Student: The target is a glycosyltransferase from the TACK group of archaea, and the sequence we have may be only one domain of it. The binder is a 94-residue minibinder. Here are the two starting sequences.
Target: MIVKVSFITFTKNSAGRISSLLDHIKDVVDEIIVVDGFSTDGTVEIAKRYGAKVYQRRPWGYVEPDRMFALKMCSHQWVLYLDDDERLCKKLKDEMKLFLRL
Starting binder: QAIRVQGGADPKNKNMELAIKYMLLTVALKVARKYGFKKLIKKFRKVKKKLKKAIKKGVDSKSKEGKKVIKEARKLLKEFEKEVKKEKKKEKKQ

Backbone model:
Amino acid sequence: MIVKVSFITFTKNSAGRISSLLDHIKDVVDEIIVVDGFSTDGTVEIAKRYGAKVYQRRPWGYVEPDRMFALKMCSHQWVLYLDDDERLCKKLKDEMKLFLRL
Amino acid sequence: QAIRVQGGADPKNKNMELAIKYMLLTVALKVARKYGFKKLIKKFRKVKKKLKKAIKKGVDSKSKEGKKVIKEARKLLKEFEKEVKKEKKKEKKQ
């Protein structure tokens, strides 16, 4: 592949949303990084089933420490970040599927 | 070089589509060089520079300026797709 994409999301008790998010993104990324705030509802187990690299950290009151940590864990130059309630629109995802896999 | 494509409600995520188009044109440019699509290579470099500049300025993808550059990028990606399809047809049929 010409370019590879690392995906980041932050989770805390996200079991109701994480499967949908990861199903949505798995076809357009090459690595999944989940930074989890010590979920207790099965979030981590679900993420691991998708092959995600899961790192658990306490939520911070300070700006950016978890984002800086997540970036350090990424293996690839291109980084995509989504909140667990965000999705790429269909046109944009279809373009990514087409052109990232040339 | 680390290029961040970000989503979310955060104001800094306003340029997400610009950043994704920049990534896609980077891929397409590498493929265009492999196929020798000289006209497209020149067009891709030009639009990539516009995208990079817009991203650095913090242009909102949904603004008039952002939509204009995104439209230019989308048009080039469609032209590129047509050229790749032509080359693949030639390889398969003859």
């Amino acid at each position: 592949m010409i370019v590879k994409v690392s995906f980041i999301t932050f989770t805390k008790n996200s079991a109701g949303r994480i499967s949908s998010l990861l199903d949505h993104i798995k076809d357009v990324v090459d690595e999944i990084i989940v930074v989890d705030g010590f979920s207790t509802d099965g979030t981590v187990e679900i993420a691991k089933r998708y092959g995600a690299k899961v790192y658990q950290r306490r939520p911070w009151g300070y700006v950016e420490p978890d984002r800086m940590f997540a970036l350090k864990m990424c293996s690839h130059q291109w980084v995509l970040y989504l909140d667990d309630d965000e999705r790429l629109c269909k046109k944009l995802k279809d373009e990514m599927k087409l052109f990232l896999r040339l | 070089q680390a290029i961040r494509v970000q989503g979310g409600a955060d104001p800094k995520n306003k340029n997400m589509e610009l950043a994704i188009k920049y990534m896609l044109l980077t891929v397409a440019l590498k493929v265009a060089r492999k196929y020798g699509f000289k006209k497209l290579i020149k067009k891709f470099r030009k639009v990539k520079k516009k995208l990079k500049k817009a991203i650095k300025k913090g242009v909102d993808s949904k603004s008039k300026e952002g939509k204009k550059v995104i439209k230019e990028a989308r048009k080039l990606l469609k032209e590129f797709e047509k050229e790749v399809k032509k080359e693949k047809k030639k390889e398969k049929k003859q």
How does the starting design sit on the target?

Tutor: It uses three surfaces. Its first strand, from I3 to V5, runs beside a target strand and shares backbone hydrogen bonds with target Q77, V79 and Y81. Its first helix lies over a greasy patch, with M16, I20, M23 and L24 against target residues such as L82, L92, M96 and L100, while K21 forms a salt bridge with target E95. Its third helix brings L77 and F80 to target F99 near the chain's end. Between strand and helix, a loop places D10 near target R67. Bear in mind that both the structures and the outcomes we discuss are computed, and nothing has been measured at the bench.

Student: The first step is K30Q/F80V. K30 is on helix 1 near target I2, and F80 is on helix 3 against target F99 and L102. What happens?

Tutor: The pair is expected to leave affinity about where it was, so the starting design stays the incumbent. Q30 shifts from target I2 to target M1. V80 still touches target F99 but no longer reaches L102, and M23 and L24 both lose their contact with target L100. Valine is smaller than phenylalanine, which probably explains the lost reach. Why the losses cost so little is not clear from the contacts.

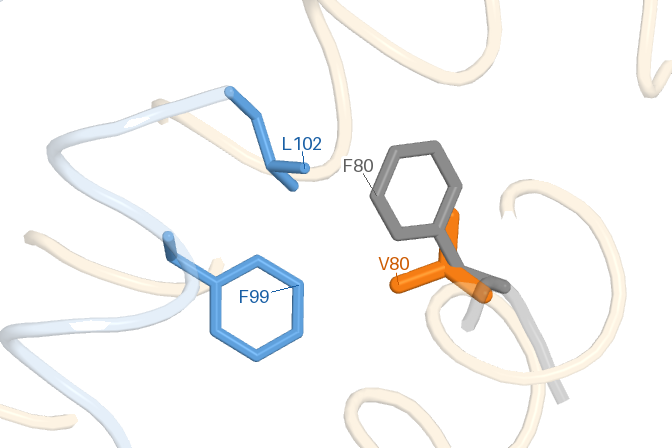
Close-up of F80V beside target F99 and L102, with the old side chain in gray, the new one in orange and the target's residues in blue. Only one of the repeated predictions is pictured each time, with dashes for its possible hydrogen bonds; the text follows the consensus of the predictions, so the two can differ.

Student: Next is R4L/M23F. R4 is on the strand, lying against target L71, and M23 faces target W78 and L100 from helix 1.

Tutor: No real change in affinity is expected, and neither substitution is kept. L4 moves from target L71 to L80 and adds a backbone hydrogen bond with V79. F23 spreads over target V3, V5, W78 and L100. The binder's first two residues also gain hydrogen bonds, although L24 loses target L100. So the interface looks richer without a predicted benefit, a reminder that a longer list of contacts doesn't guarantee tighter binding.

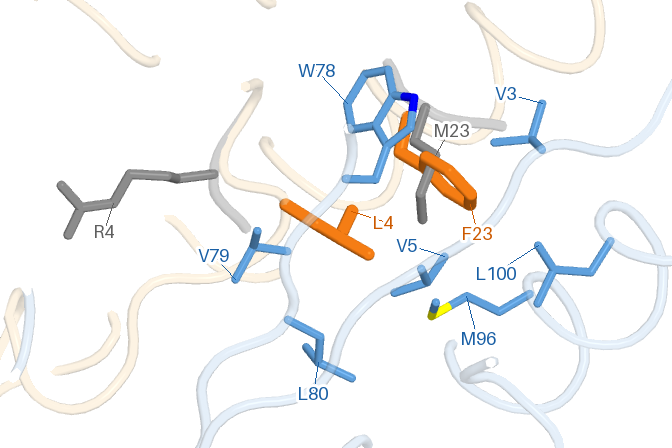
Close-up of M23F and R4L with target V3, V5, W78, V79, L80, M96 and L100.

Student: Then A2K/V27N. A2 sits in the loop before the strand and has only a glancing contact with target Q77. V27 is on helix 1, against target V3.

Tutor: Together they are expected to enhance affinity strongly, and both are carried forward in a new incumbent. K2 now lies along target L71, C74, H76, Q77 and V79, and its side chain hydrogen-bonds to the backbone of C74. N27 stays against target V3 and adds side-chain hydrogen bonds to the backbone of V3 and F99. A likely reason is that both new side chains can hydrogen-bond where alanine and valine could not. Since they arrive together, the gain can't be divided between them.

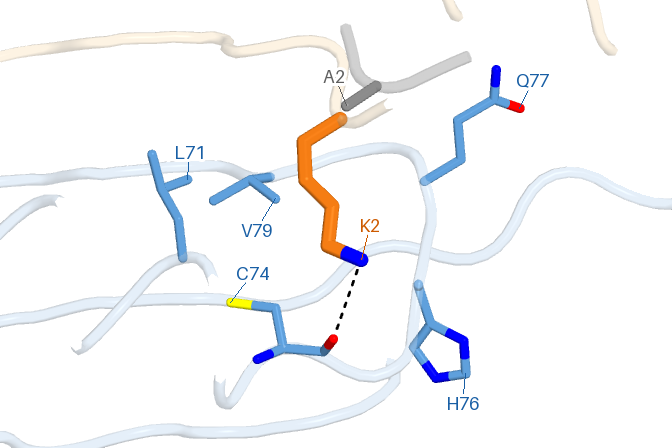
Close-up of A2K with target L71, C74, H76, Q77 and V79.

Student: The following step revisits that loop with K2P/R4V. Does proline do the job of lysine?

Tutor: Affinity is expected to hold roughly steady, and the incumbent keeps K2 and R4. P2 touches only target L71, so the hydrogen bond to C74 goes, as does most of the packing. V4 makes only light contact with target R67, L71 and V79, and the salt bridge between D10 and target R67 disappears. N27 does pick up target L100. Perhaps K2's contacts are worth less than they look, or perhaps R4V offsets their loss; this pair can't tell us which.

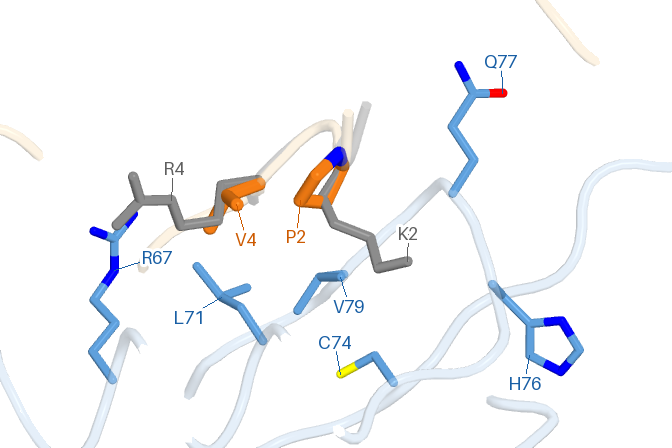
Close-up of K2P and R4V with target R67, L71, C74, H76, Q77 and V79.

Student: Now a single substitution, G7Y. G7 is in the loop just after the strand, where its backbone hydrogen-bonds with target Y81.

Tutor: This one is expected to reduce affinity, so G7 stays. Y7 does pack on target Q77 and W78, but its backbone now pairs with Q77 and V79 instead of Y81. Its neighbour G8 also loses a backbone hydrogen bond to target E86, and K2 comes off target L71. The likely problem is size: a large ring in place of glycine seems to disturb how this stretch lies along the target.

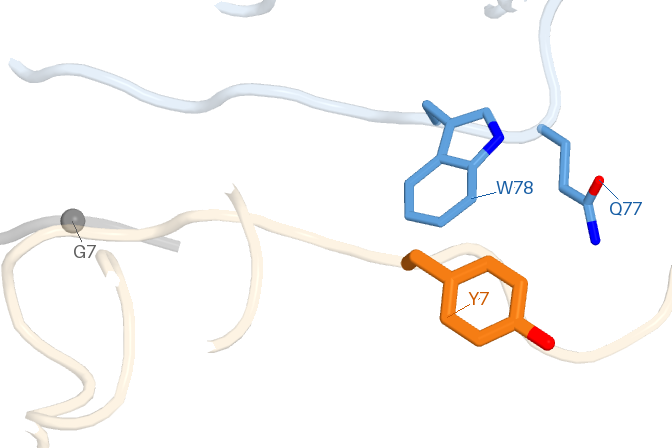
Close-up of G7Y with target Q77 and W78, the old binder laid onto the new pose.

Student: L24F/F80Y changes two large apolar side chains at once. L24 lies among target E95, M96, F99 and L100, and F80 is again the residue against F99 and L102.

Tutor: Here a large loss of affinity is expected, and neither is adopted. Oddly, both new side chains touch the same target residues as the old ones. The differences lie elsewhere: E17 leaves target L92 and comes close to E95, which has the same charge, while I20 loses target M96. Crowding from the bulkier F24 is one possible cause, but the contacts don't settle it, and the two substitutions can't be separated.

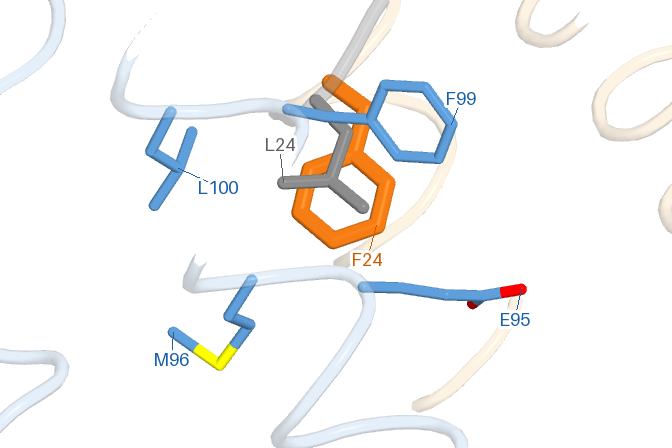
Close-up of L24F with target E95, M96, F99 and L100.

Student: L77A is a single substitution on helix 3, where L77 packs on target F99.

Tutor: It is expected to reduce affinity severely, and L77 is retained. A77 still touches target F99, but with a much smaller side chain. M16 also loses target L88 and M23 loses V5, while V84 gains L102. The simplest inference is that alanine leaves too little apolar surface against the phenylalanine.

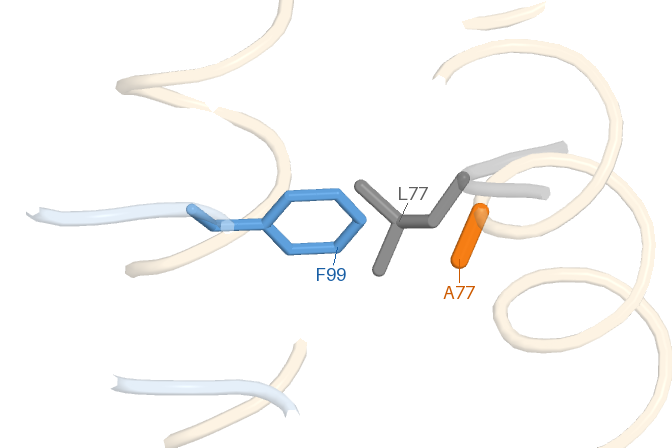
Close-up of L77A with target F99.

Student: K21M removes a charge. K21 is on helix 1 and forms that salt bridge with target E95. Surely the salt bridge matters?

Tutor: The prediction goes the other way: K21M is expected to enhance affinity, and M21 joins the incumbent. M21 itself has only slight contact with target L92 and E95. Elsewhere, N27 gains target L100, and R74 on helix 3 now packs on target K91 and E95. Perhaps an uncharged side chain suits the apolar surroundings better, but M21's own sparse contacts don't really explain the gain.

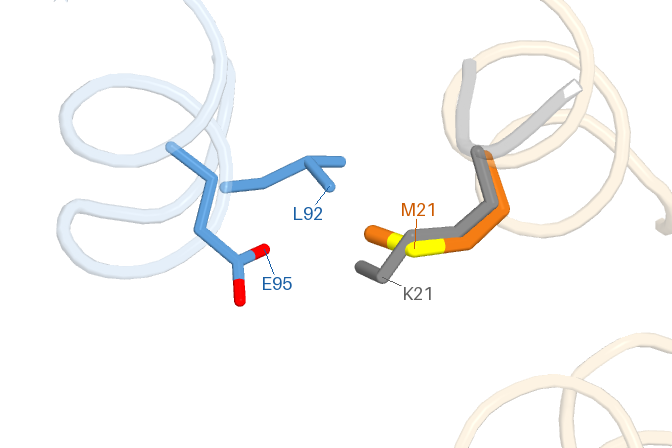
Close-up of K21M with target L92 and E95.

Student: Back to the strand with R4V/V5I. R4 packs on target L71, and V5 packs on L80 while its backbone pairs with V79 and Y81.

Tutor: The pair is expected to improve affinity, and both substitutions are carried forward. V4 keeps the contact with target L71. I5 keeps the backbone pairing and the packing on L80, and adds target W78. Nearby, K2 gains a second side-chain hydrogen bond, to the backbone of target H76, and Q6 gains one to R67. Isoleucine's extra bulk over valine plausibly helps it reach W78, though the credit belongs to the pair.

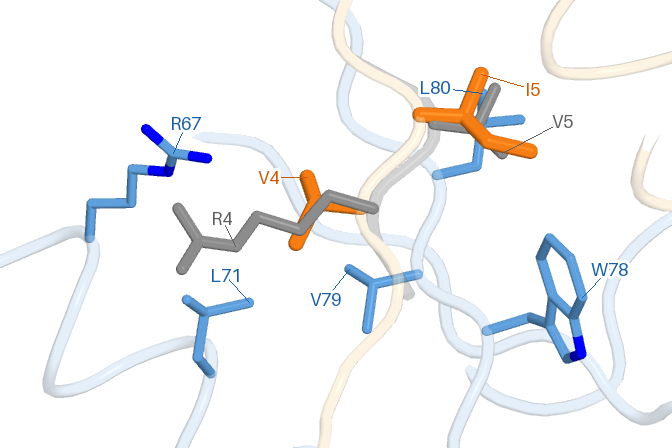
Close-up of V5I and R4V with target R67, L71, W78, V79 and L80.

Student: I5N then tests the new residue by itself, swapping an apolar side chain for a polar one of moderate size.

Tutor: Affinity is expected to drop, so I5 stays. N5 only grazes target V79 and L80: the packing on W78 and the backbone hydrogen bonds with V79 and Y81 are gone. K2 also loses its hydrogen bonds to C74 and H76. A polar side chain is probably a poor match for the apolar surface formed by W78 and L80.

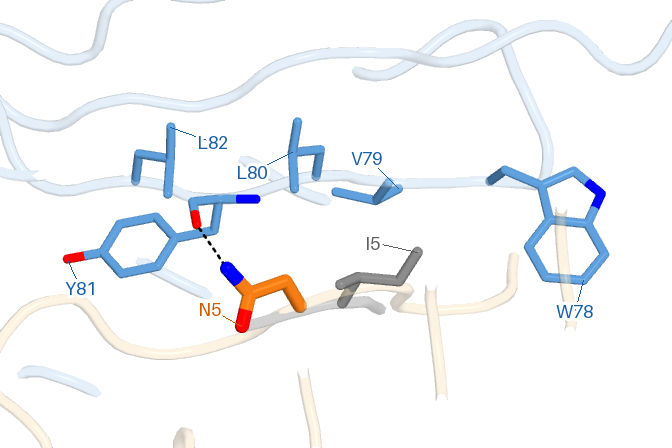
Close-up of I5N with target W78, V79, L80, Y81 and L82.

Student: E81K reverses a charge on helix 3, where E81 lies against target L102.

Tutor: It is expected to make little difference, and the incumbent keeps E81. K81 swaps target L102 for L98 and F99. All three are apolar, so neither charge has an obvious partner here, which may be why reversing it matters so little.

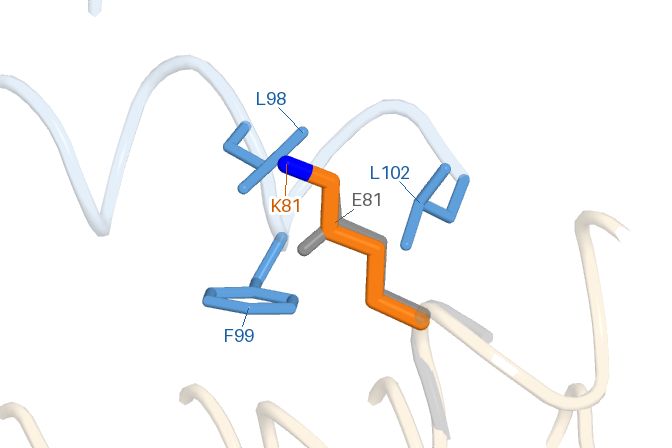
Close-up of E81K with target L98, F99 and L102.

Student: I3M/K88R comes next. I3 is on the strand, paired with target Q77 and V79 and packed on Q77 and W78. K88 is far along helix 3, with no steady contact.

Tutor: Predicted affinity barely moves, and both originals remain. M3 keeps every contact I3 had. R88 gains a side-chain hydrogen bond to the backbone of target L102, while K2 loses its packing on C74. Methionine is also apolar and flexible, so it can plausibly stand in for isoleucine.

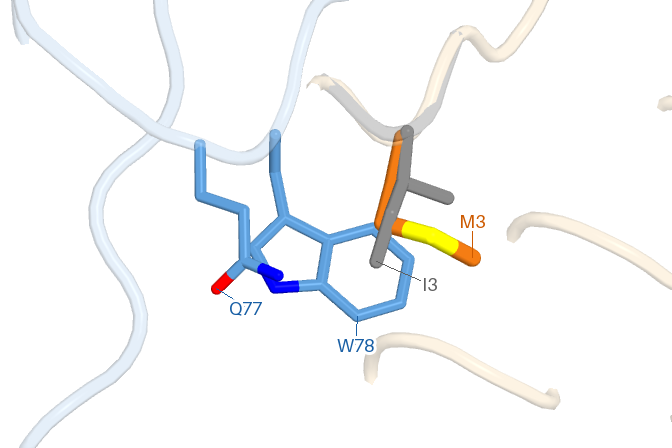
Close-up of I3M with target Q77 and W78.

Student: L77A returns, this time with A9V. A9 is in the loop and has no steady contact with the target.

Tutor: Affinity is again expected to fall sharply, and neither is kept. V9 still makes no steady contact, and A77 again touches target F99 with less side chain. N27 loses target L100, and E81 trades L102 for L98. The result agrees with L77A on its own, so the shortened side chain at position 77 is the likelier cause, though A9V was never tried alone.

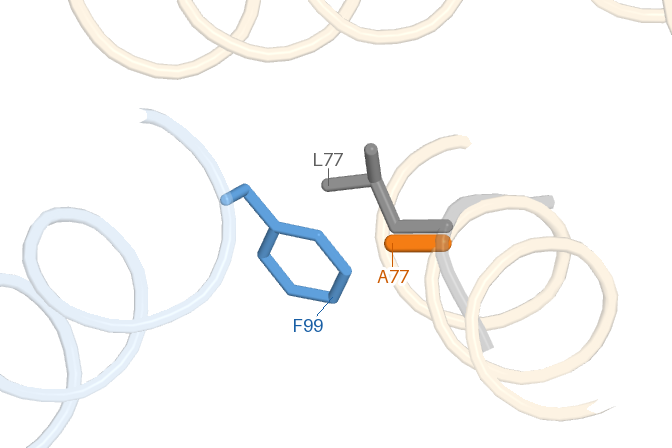
Close-up of L77A, from the step that also carries A9V, with target F99.

Student: V4T puts a hydroxyl on the strand, at the residue packed on target L71.

Tutor: Affinity is expected to stay much the same, so V4 remains. T4 only brushes target L71 and V79, a weaker contact than valine's. Threonine is close to valine in size, which may be why its added polarity is tolerated.

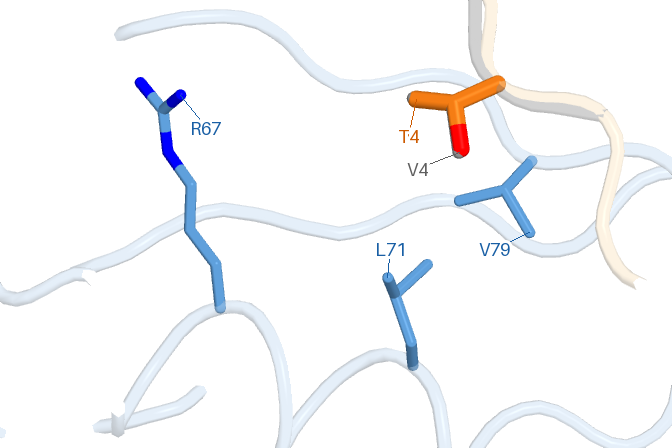
Close-up of V4T with target R67, L71 and V79.

Student: Q1M/R74F alters the binder's first residue and helix 3. Q1 has a faint contact with target Q77. R74 forms a salt bridge with E95, but also lies close to K91, which carries the same charge.

Tutor: The pair is expected to weaken affinity, and the incumbent is unchanged. M1 behaves as Q1 did. F74 packs on target E95 and F99 but can't form the salt bridge. M23 also loses target L100, F80 loses F99, and E17 comes close to the like-charged E95. Losing the positive charge beside E95 is a reasonable suspect, although the two substitutions are not separated.

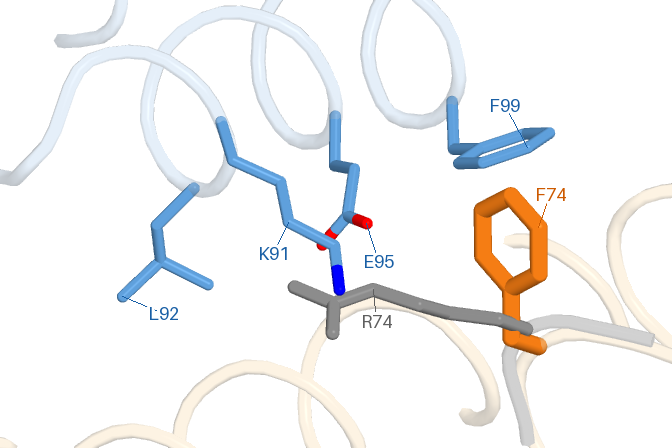
Close-up of R74F with target K91, L92, E95 and F99.

Student: I3F offers a larger, aromatic side chain on the strand.

Tutor: It is expected to be neutral, and I3 stays. F3 keeps the backbone pairing with target Q77 and V79 and the packing on W78, losing only the packing on Q77. The preserved pairing may be what keeps the result level.

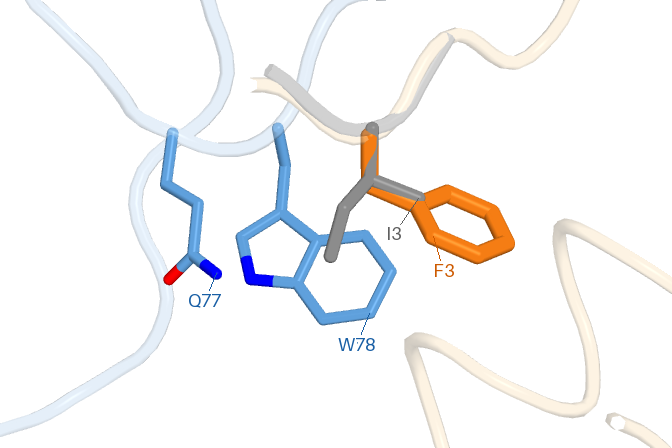
Close-up of I3F with target Q77 and W78.

Student: R74P/F80I changes two helix 3 positions we have already met.

Tutor: Affinity is expected to decrease, so neither is taken up. P74 has only a faint contact with target E95, and the salt bridge is gone. I80 only skims target L102 and no longer reaches F99. G7 also loses its backbone hydrogen bonds with target Y81. Proline tends to disrupt helices, so it is a plausible culprit, but F80I may share the blame.

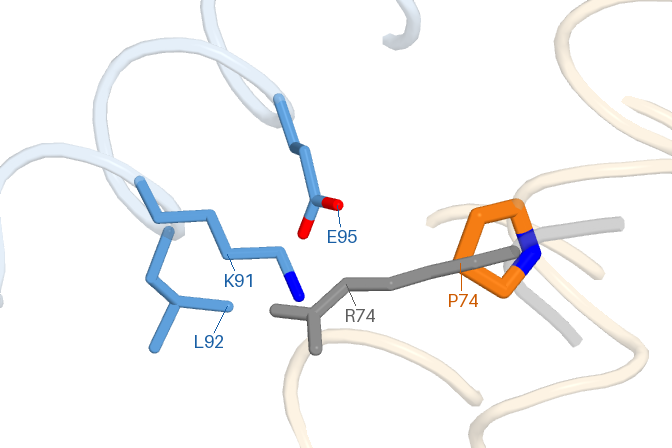
Close-up of R74P with target K91, L92 and E95.

Student: So which design is best overall?

Tutor: The incumbent from the R4V/V5I step. It carries A2K, R4V, V5I, K21M and V27N, and is expected to bind with much higher affinity than the starting design.
Final binder: QKIVIQGGADPKNKNMELAIMYMLLTNALKVARKYGFKKLIKKFRKVKKKLKKAIKKGVDSKSKEGKKVIKEARKLLKEFEKEVKKEKKKEKKQ

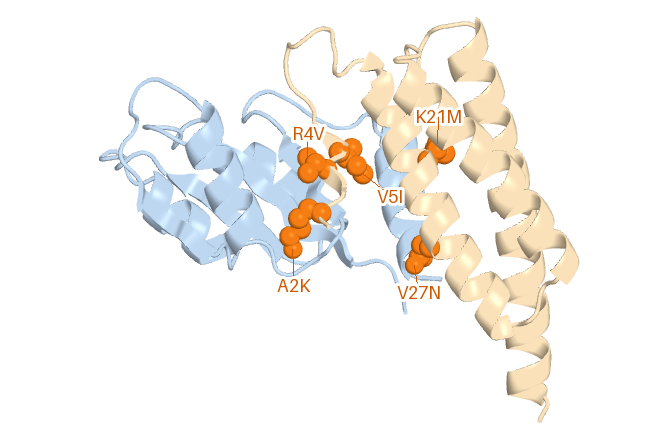
The whole final complex, with the target in pale blue, the binder in pale orange and the side chains that differ from the start shown as orange spheres.

Student: What does this target want from a binder?

Tutor: The predictions favor an apolar strand and helices that fill the greasy patches. On the strand, position 5 wants an apolar side chain against target W78 and L80: isoleucine does well there and asparagine doesn't. Position 3 accepts isoleucine, methionine or phenylalanine, and position 4 is forgiving. Position 7 favors glycine over tyrosine.

On the helices, the clearest need is leucine at 77 against target F99, since both steps with alanine there are predicted to do badly. Position 21 favors methionine over lysine, even at the cost of a salt bridge. Arginine at 74 seems worth keeping beside target E95, but both replacements came with a partner. So did every change at 80, where valine looked tolerable and the steps with tyrosine or isoleucine did not. Leucine at 24 looks safer than phenylalanine, with the same doubt.

K2 and N27 are favored as a pair, both hydrogen-bonding to the target's backbone, though the step with proline at 2 shows no clear cost. What to avoid, then, is a polar side chain at 5, bulk at 7 and a shortened side chain at 77. M16, E17, I20 and Y22 also touch the target, but they were never varied, so their importance remains open.